The target is a DUF1858 domain-containing protein from Carnobacteriaceae.

Target sequence: MKKINLNETVYQLIQQYPELKNILVHMGFTPLQNDHLLNSVGRMMPLKKGAEQIGLDIPELIAKLEGQGFTIEENA

Starting nanobody, numbered sequentially along the chain: EVQLVESGGGLVQPGRSLTLSCAASGFTFSKFIMGWYRQAPGKQRELVAAIDDDTILYADSVKGRFTISRDNAKNSIYLQMNSLRPEDTALYYCAATDWKYGREYWGQGTQVTVSS

Folding the sequences together gives this model.
Amino acid sequence: MKKINLNETVYQLIQQYPELKNILVHMGFTPLQNDHLLNSVGRMMPLKKGAEQIGLDIPELIAKLEGQGFTIEENA
Amino acid sequence: EVQLVESGGGLVQPGRSLTLSCAASGFTFSKFIMGWYRQAPGKQRELVAAIDDDTILYADSVKGRFTISRDNAKNSIYLQMNSLRPEDTALYYCAATDWKYGREYWGQGTQVTVSS
């Protein structure tokens, strides 16, 4: 079972699940196309906060990730 | 126009301290991730520290010695560098990152030289 906490950083999540980078880019997470940004500020950017800042719909993001076999959590 | 102006660099002896400042203008400061990067001769530019709201990131090589801070009223960030080592010698850049549009803005850099 693959778990994603929405408050983990995009860097951490993509280290754990490398396939997640392309999945997120396909959903409109365009900053992740830039490896420099991922490897720098992405180390401090939570998945939820990053998605909100670019205007992605969080319920839709969750549903699409669940469709890819992930279980979604949101712990502080 | 976006402007980032670094200051505070200089020549210091190992073990001493130095404070870098970066004054920003031309953008909404609170919407950007602010950071310090450095580039030593012959090396790639590397992230030293970054700050977004209350979240802070440090490179492992500087953790415990450097402290980044932010003053939104002055549109400024600072880097307190303690226990300086010769390997900290580099051109230090202030950067502003607009996560939403994937854009980075850079200052011209301020030189820090740590030598006996």

All structures and binding outcomes described here were predicted by computation, and none was measured.

## Mutant 1

With I33W+T97E+E104D, the binder's predicted hold on the target loosened greatly. W33 reached beyond target V41 to M44 and M45, and E97 formed a hydrogen bond to target S40, but the shorter D104 lost the bond to target H36. E97 also put a charge against the target's hydrophobic L37 and V41, which may have cost more than the new contacts repaid. The starting design remained the parent.

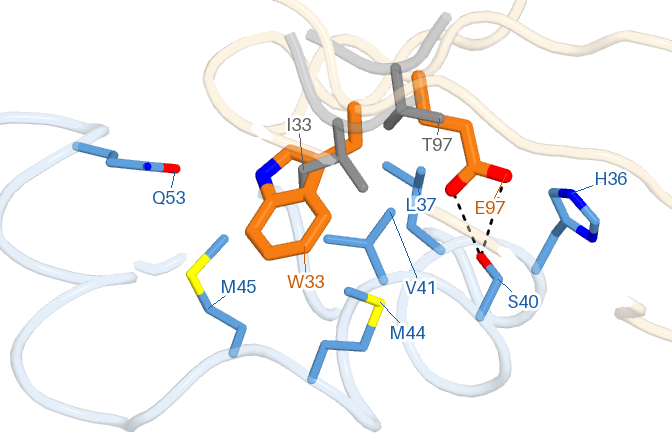
I33W and T97E near target L37, S40, V41, M44 and M45, with old side chains gray, new ones orange and target residues blue. These views use one predicted model apiece and draw its polar contacts as dashes; the discussion ignores those that don't recur across predictions.

## Mutant 2

The T55L+T97V+E104T mutant was predicted to bind better than the parent. In CDR2, T55 had touched only target M44, whereas L55 also reached P46 and K49. In CDR3, V97 stayed against target V41, trading a hydroxyl for a methyl that probably suited this nonpolar neighbor. T104 gave up the bond to target H36, while hydrogen bonds appeared from binder Y37, D52 and the G102 backbone to target S40, Q53 and N34, respectively. The three substitutions shared the credit and were carried forward as the new parent.

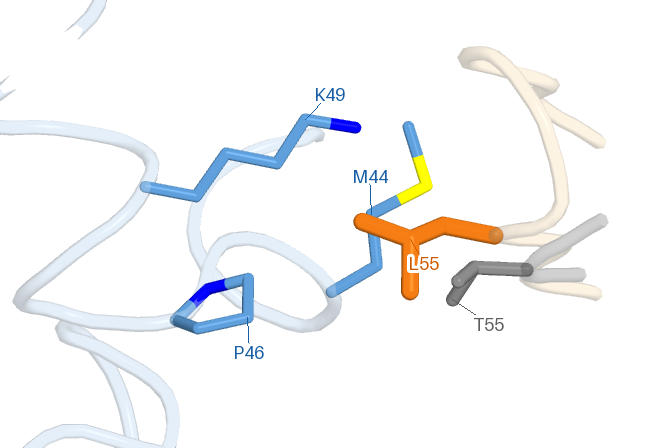
T55L beside target M44, P46 and K49.

## Mutant 3

Grafting D52N+G102I+T104F onto the parent loosened its modelled grip. N52 kept the hydrogen bond to target Q53 but, being neutral, lost the salt bridge to K49. I102 exchanged a backbone bond to target N34 for packing against T30, P31 and N34, and F104 rested on target L37. The extra packing apparently did not make up for the lost polar interactions.

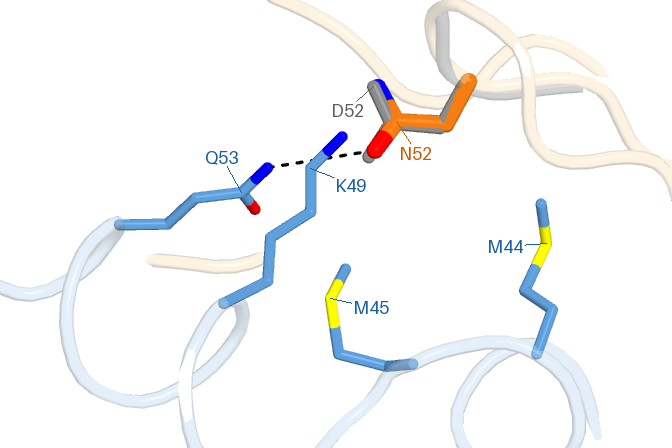
D52N with target K49 and Q53.

## Mutant 4

With I33P+A50L+W99N, predicted binding fell sharply, and the binder could not be placed reliably on the target. In the parent, W99 of CDR3 had nestled among target F29, L32, V41, M45, G50 and Q53, donating a hydrogen bond to the G50 backbone. Asparagine was probably too small and polar to fill that site, although proline in CDR1 or a larger side chain against target M44 could also have contributed.

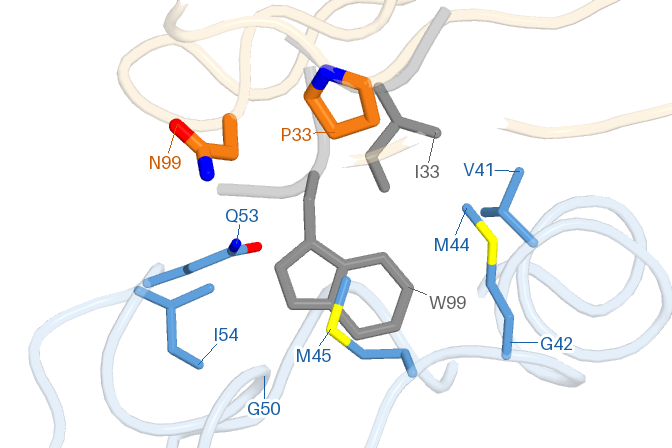
W99N and I33P laid onto the parent's pose, near target V41, M45, G50 and Q53.

## Mutant 5

The I33L+D52W+L55E mutant looked like a far worse binder in the prediction, which gave no dependable binding geometry. It removed the D52 carboxylate that had paired with target K49 and put a charge where L55 had covered target M44 and P46. This may have mismatched CDR2 at both sites, while L33 reshaped a side chain that had met target V41 and M45.

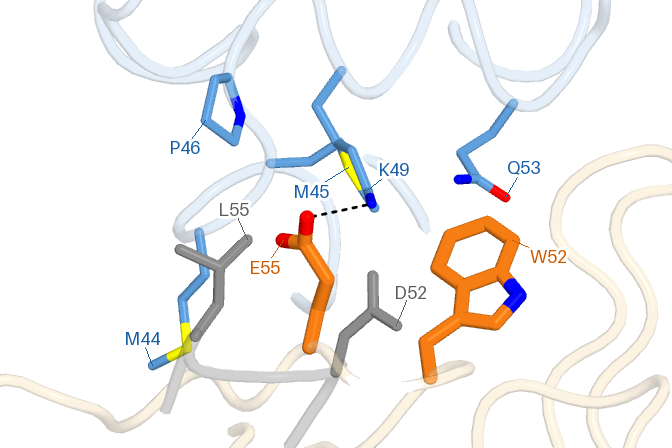
D52W and L55E near target M44, P46, K49 and Q53.

## Mutant 6

Adding L57F+G102A+R103Y to the parent improved its predicted grip. F57 lay on target R43 and M44 as leucine had, perhaps more favorably, since aromatic rings pair well with arginine and methionine. A102 contacted target P31 in place of glycine's backbone bond to target N34. Binder position 103 made no consistent contact before or after. Binder I33 and L47 also gained contacts with target M44 and V41, respectively, suggesting a closer overall fit. This mutant became the parent.

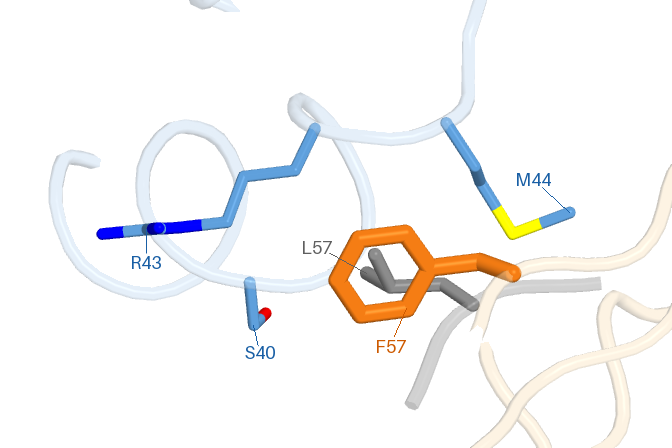
L57F beside target S40, R43 and M44.

## Mutant 7

With V97I+K100R+A102G, the computed hold became much weaker. I97 still met target V41 and R100 still met target I54, but G102 lost target P31. The contacts of binder L47 with target V41 and binder W99 with target L37 also disappeared. These small shifts did not fully explain so large a drop from conservative substitutions.

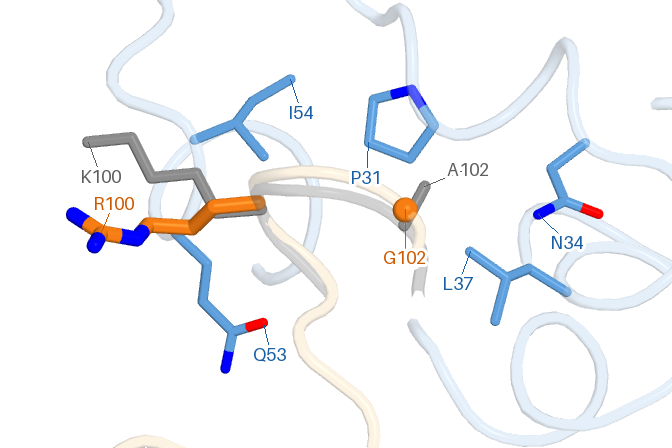
K100R and A102G with target P31, N34, L37 and I54.

## Mutant 8

The I33L+V97F+W99D mutant was predicted to bind far worse than the parent, and its position on the target was uncertain. Aspartate offered a small, charged group to the largely nonpolar site that W99 had filled, and burying a charge without a partner is usually costly. F97 may also have crowded target V41.

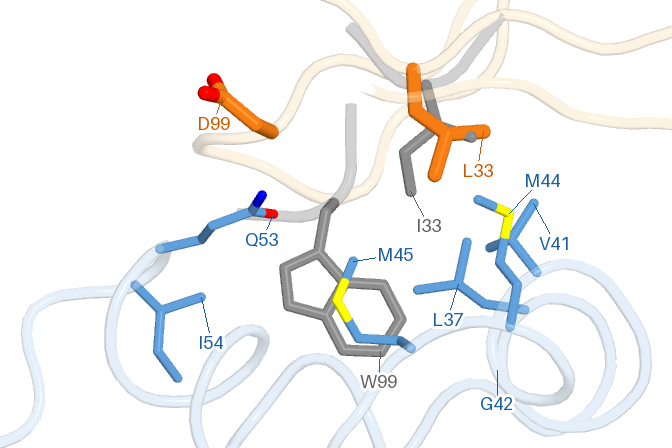
W99D and I33L superimposed on the parent's pose, near target L37, V41, M44 and M45.

## Mutant 9

Introducing D52V+L55Y+F57I greatly loosened the parent's modelled grip. V52 touched target M45 and K49 but could form neither the salt bridge to K49 nor the hydrogen bond to Q53. Y55 retained only target P46, and I57 only target M44. CDR2 thus lost both charge pairing and packing, a plausible cause of the decline.

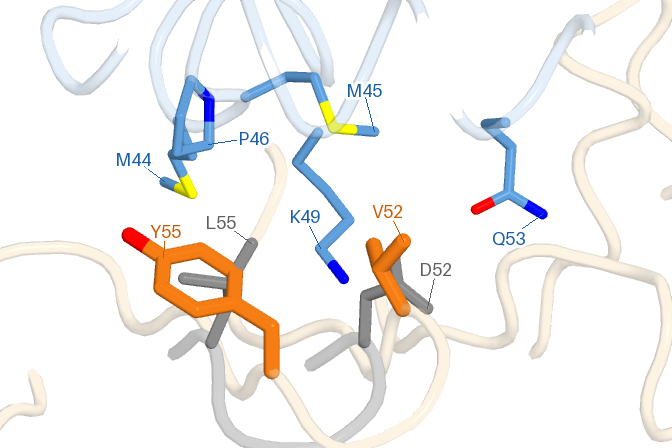
D52V and L55Y near target M45, P46, K49 and Q53.

## Mutant 10

With D53T+K100I+A102N, the predicted hold slackened markedly. In CDR3, I100 added target Q53 to its contact with I54, and N102 left target P31 to bond with N34 and lean on L37. In CDR2, T53 lost the salt bridge to target K49, and so did the unchanged D52. Losing both bridges probably outweighed the new contacts.

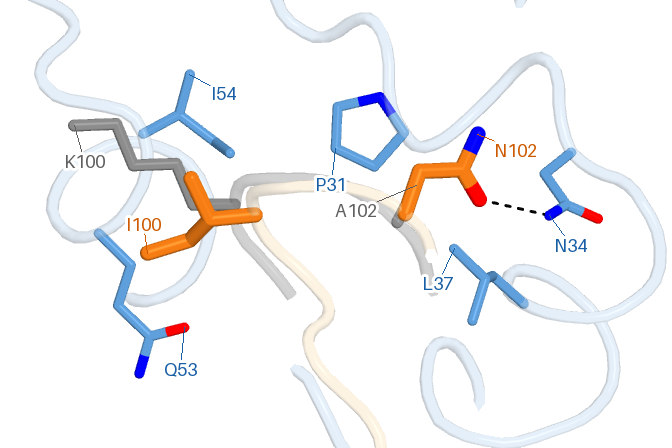
A102N and K100I beside target N34, L37, Q53 and I54.

## Mutant 11

The F32Y+L55T+A102G mutant looked like a worse binder than the parent when modelled. Binder position 32 had no stable contact with either side chain, and the other two substitutions restored starting residues. T55 touched target M44 instead of P46 and K49, and G102 lost target P31. Binder D52 also lost its bond to target Q53, and D53 its bridge to target K49. The result supported keeping L55 and A102, without separating their effects.

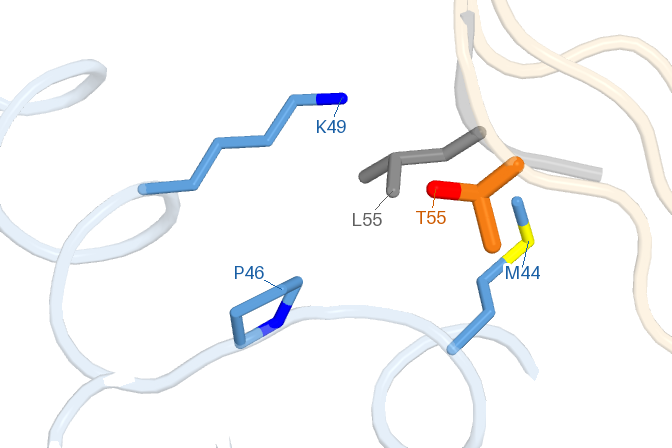
L55T with target M44, P46 and K49.

## Mutant 12

Grafting I33V+V97W+W99K onto the parent severely weakened its predicted grip and left no trustworthy model of the complex. Lysine is long but lacks the broad, flat ring that W99 had set among target F29, L32, V41 and M45. A new tryptophan at binder position 97 evidently did not compensate.

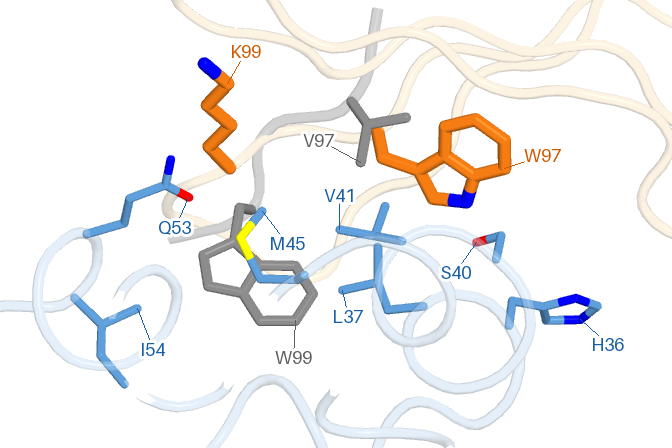
W99K and V97W near target L37, V41, M45 and Q53.

## Mutant 13

With I33V+F57M+V97G, the expected hold loosened greatly, and no convincing pose emerged even though W99 was retained. In the parent, I33, F57 and V97 had together covered target V41, R43, M44 and M45. Trimming all three probably left this surface poorly packed, suggesting that the tryptophan needed support from the surrounding side chains.

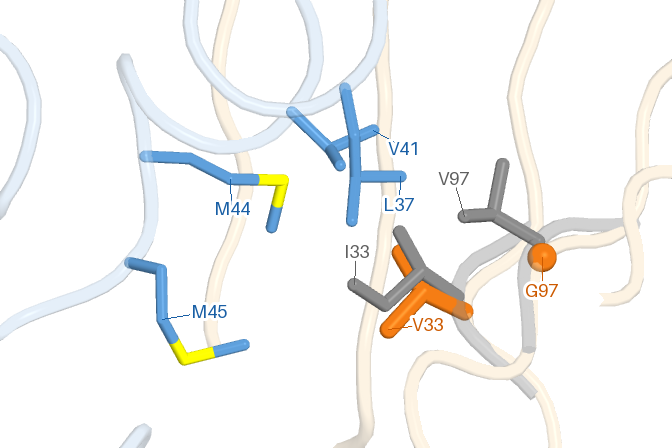
I33V and V97G laid onto the parent's pose, beside target L37, V41, M44 and M45.

## Mutant 14

The D53M+L55F+F57M mutant was computed to be a far worse binder than the parent. F55 still met target P46 and K49, and M57 still met target R43 and M44, but M53 gave up the salt bridge to target K49. Binder Y37 and A50 also lost packing against target S40 and M44, respectively. The missing charge and a looser fit may both have mattered.

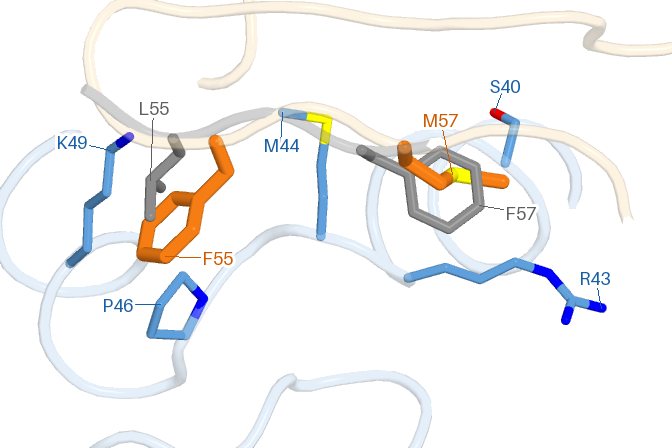
L55F and F57M with target R43, M44, P46 and K49.

## Mutant 15

Adding D52E+L55T+K100R to the parent greatly reduced its predicted grip. E52 preserved the interactions with target K49 and Q53, and R100 touched target Q53 as well as I54. The visible loss was at T55, which again traded target P46 and K49 for M44. That agreed with mutant 11, but the contacts did not explain why this drop was larger.

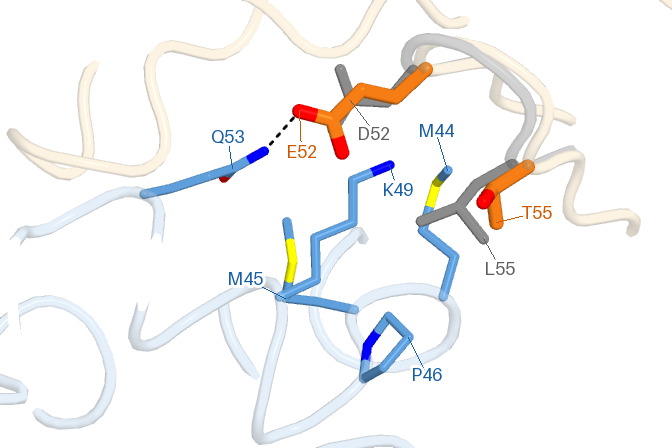
D52E and L55T beside target M44, P46, K49 and Q53.

## Mutant 16

With D52S+D54L+L55W, the modelled hold weakened drastically. All three salt bridges to target K49 vanished, including that of the unchanged D53. L54 lay against target K49 and Q53, and W55 against target M44, M45 and K49, while binder I33 lost target V41 and M44. Nonpolar packing around the lysine seemed a poor replacement for complementary charge.

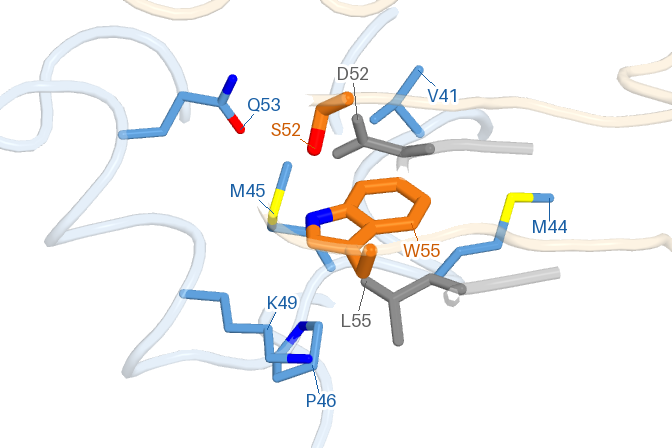
L55W and D52S near target M44, M45, K49 and Q53.

## What the predictions favored

The best design was mutant 6, which carried T55L+L57F+V97's substitution T97V+G102A+R103Y+E104T relative to the starting nanobody. It was predicted to bind better than the start, with moderate confidence in its interface.

Final sequence: EVQLVESGGGLVQPGRSLTLSCAASGFTFSKFIMGWYRQAPGKQRELVAAIDDDLIFYADSVKGRFTISRDNAKNSIYLQMNSLRPEDTALYYCAAVDWKYAYTYWGQGTQVTVSS

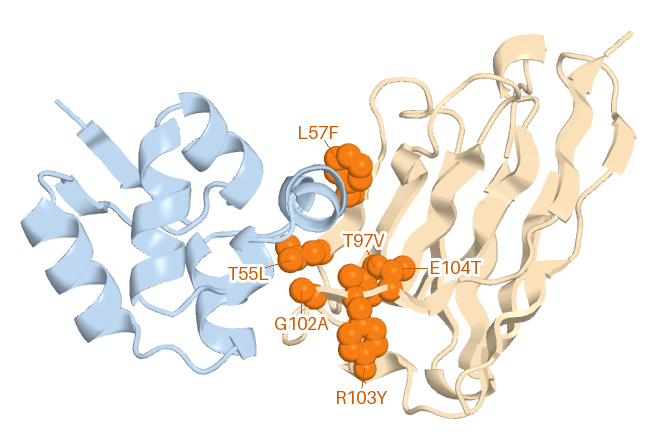
The final complex, with the target pale blue, the binder pale orange and side chains that differ from the start as orange spheres.

Every mutant combined three substitutions, so preferences at single positions remained inferences. The predictions favored a tryptophan at binder position 99, filling the site lined by target F29, L32, L37, V41 and M45 and bonding to the G50 backbone. Beside it, they favored the modest hydrophobic side chains of I33 and V97 against target V41, with framework Y37 and L47 meeting target S40. Further along CDR3, K100 lay against target I54 and a small A102 against target P31.

In CDR2, the predictions favored aspartates at 52, 53 and 54 around target K49, leucine at 55 against target P46 and K49, and phenylalanine at 57 over target R43 and M44.

The changes to avoid, by these predictions, were replacing W99 with a polar or charged residue, removing the CDR2 acids, and resizing the side chains at binder positions 33, 55, 97 and 102. Added bulk often made new contacts, but it never rescued predicted binding in a mutant that had lost a salt bridge to target K49.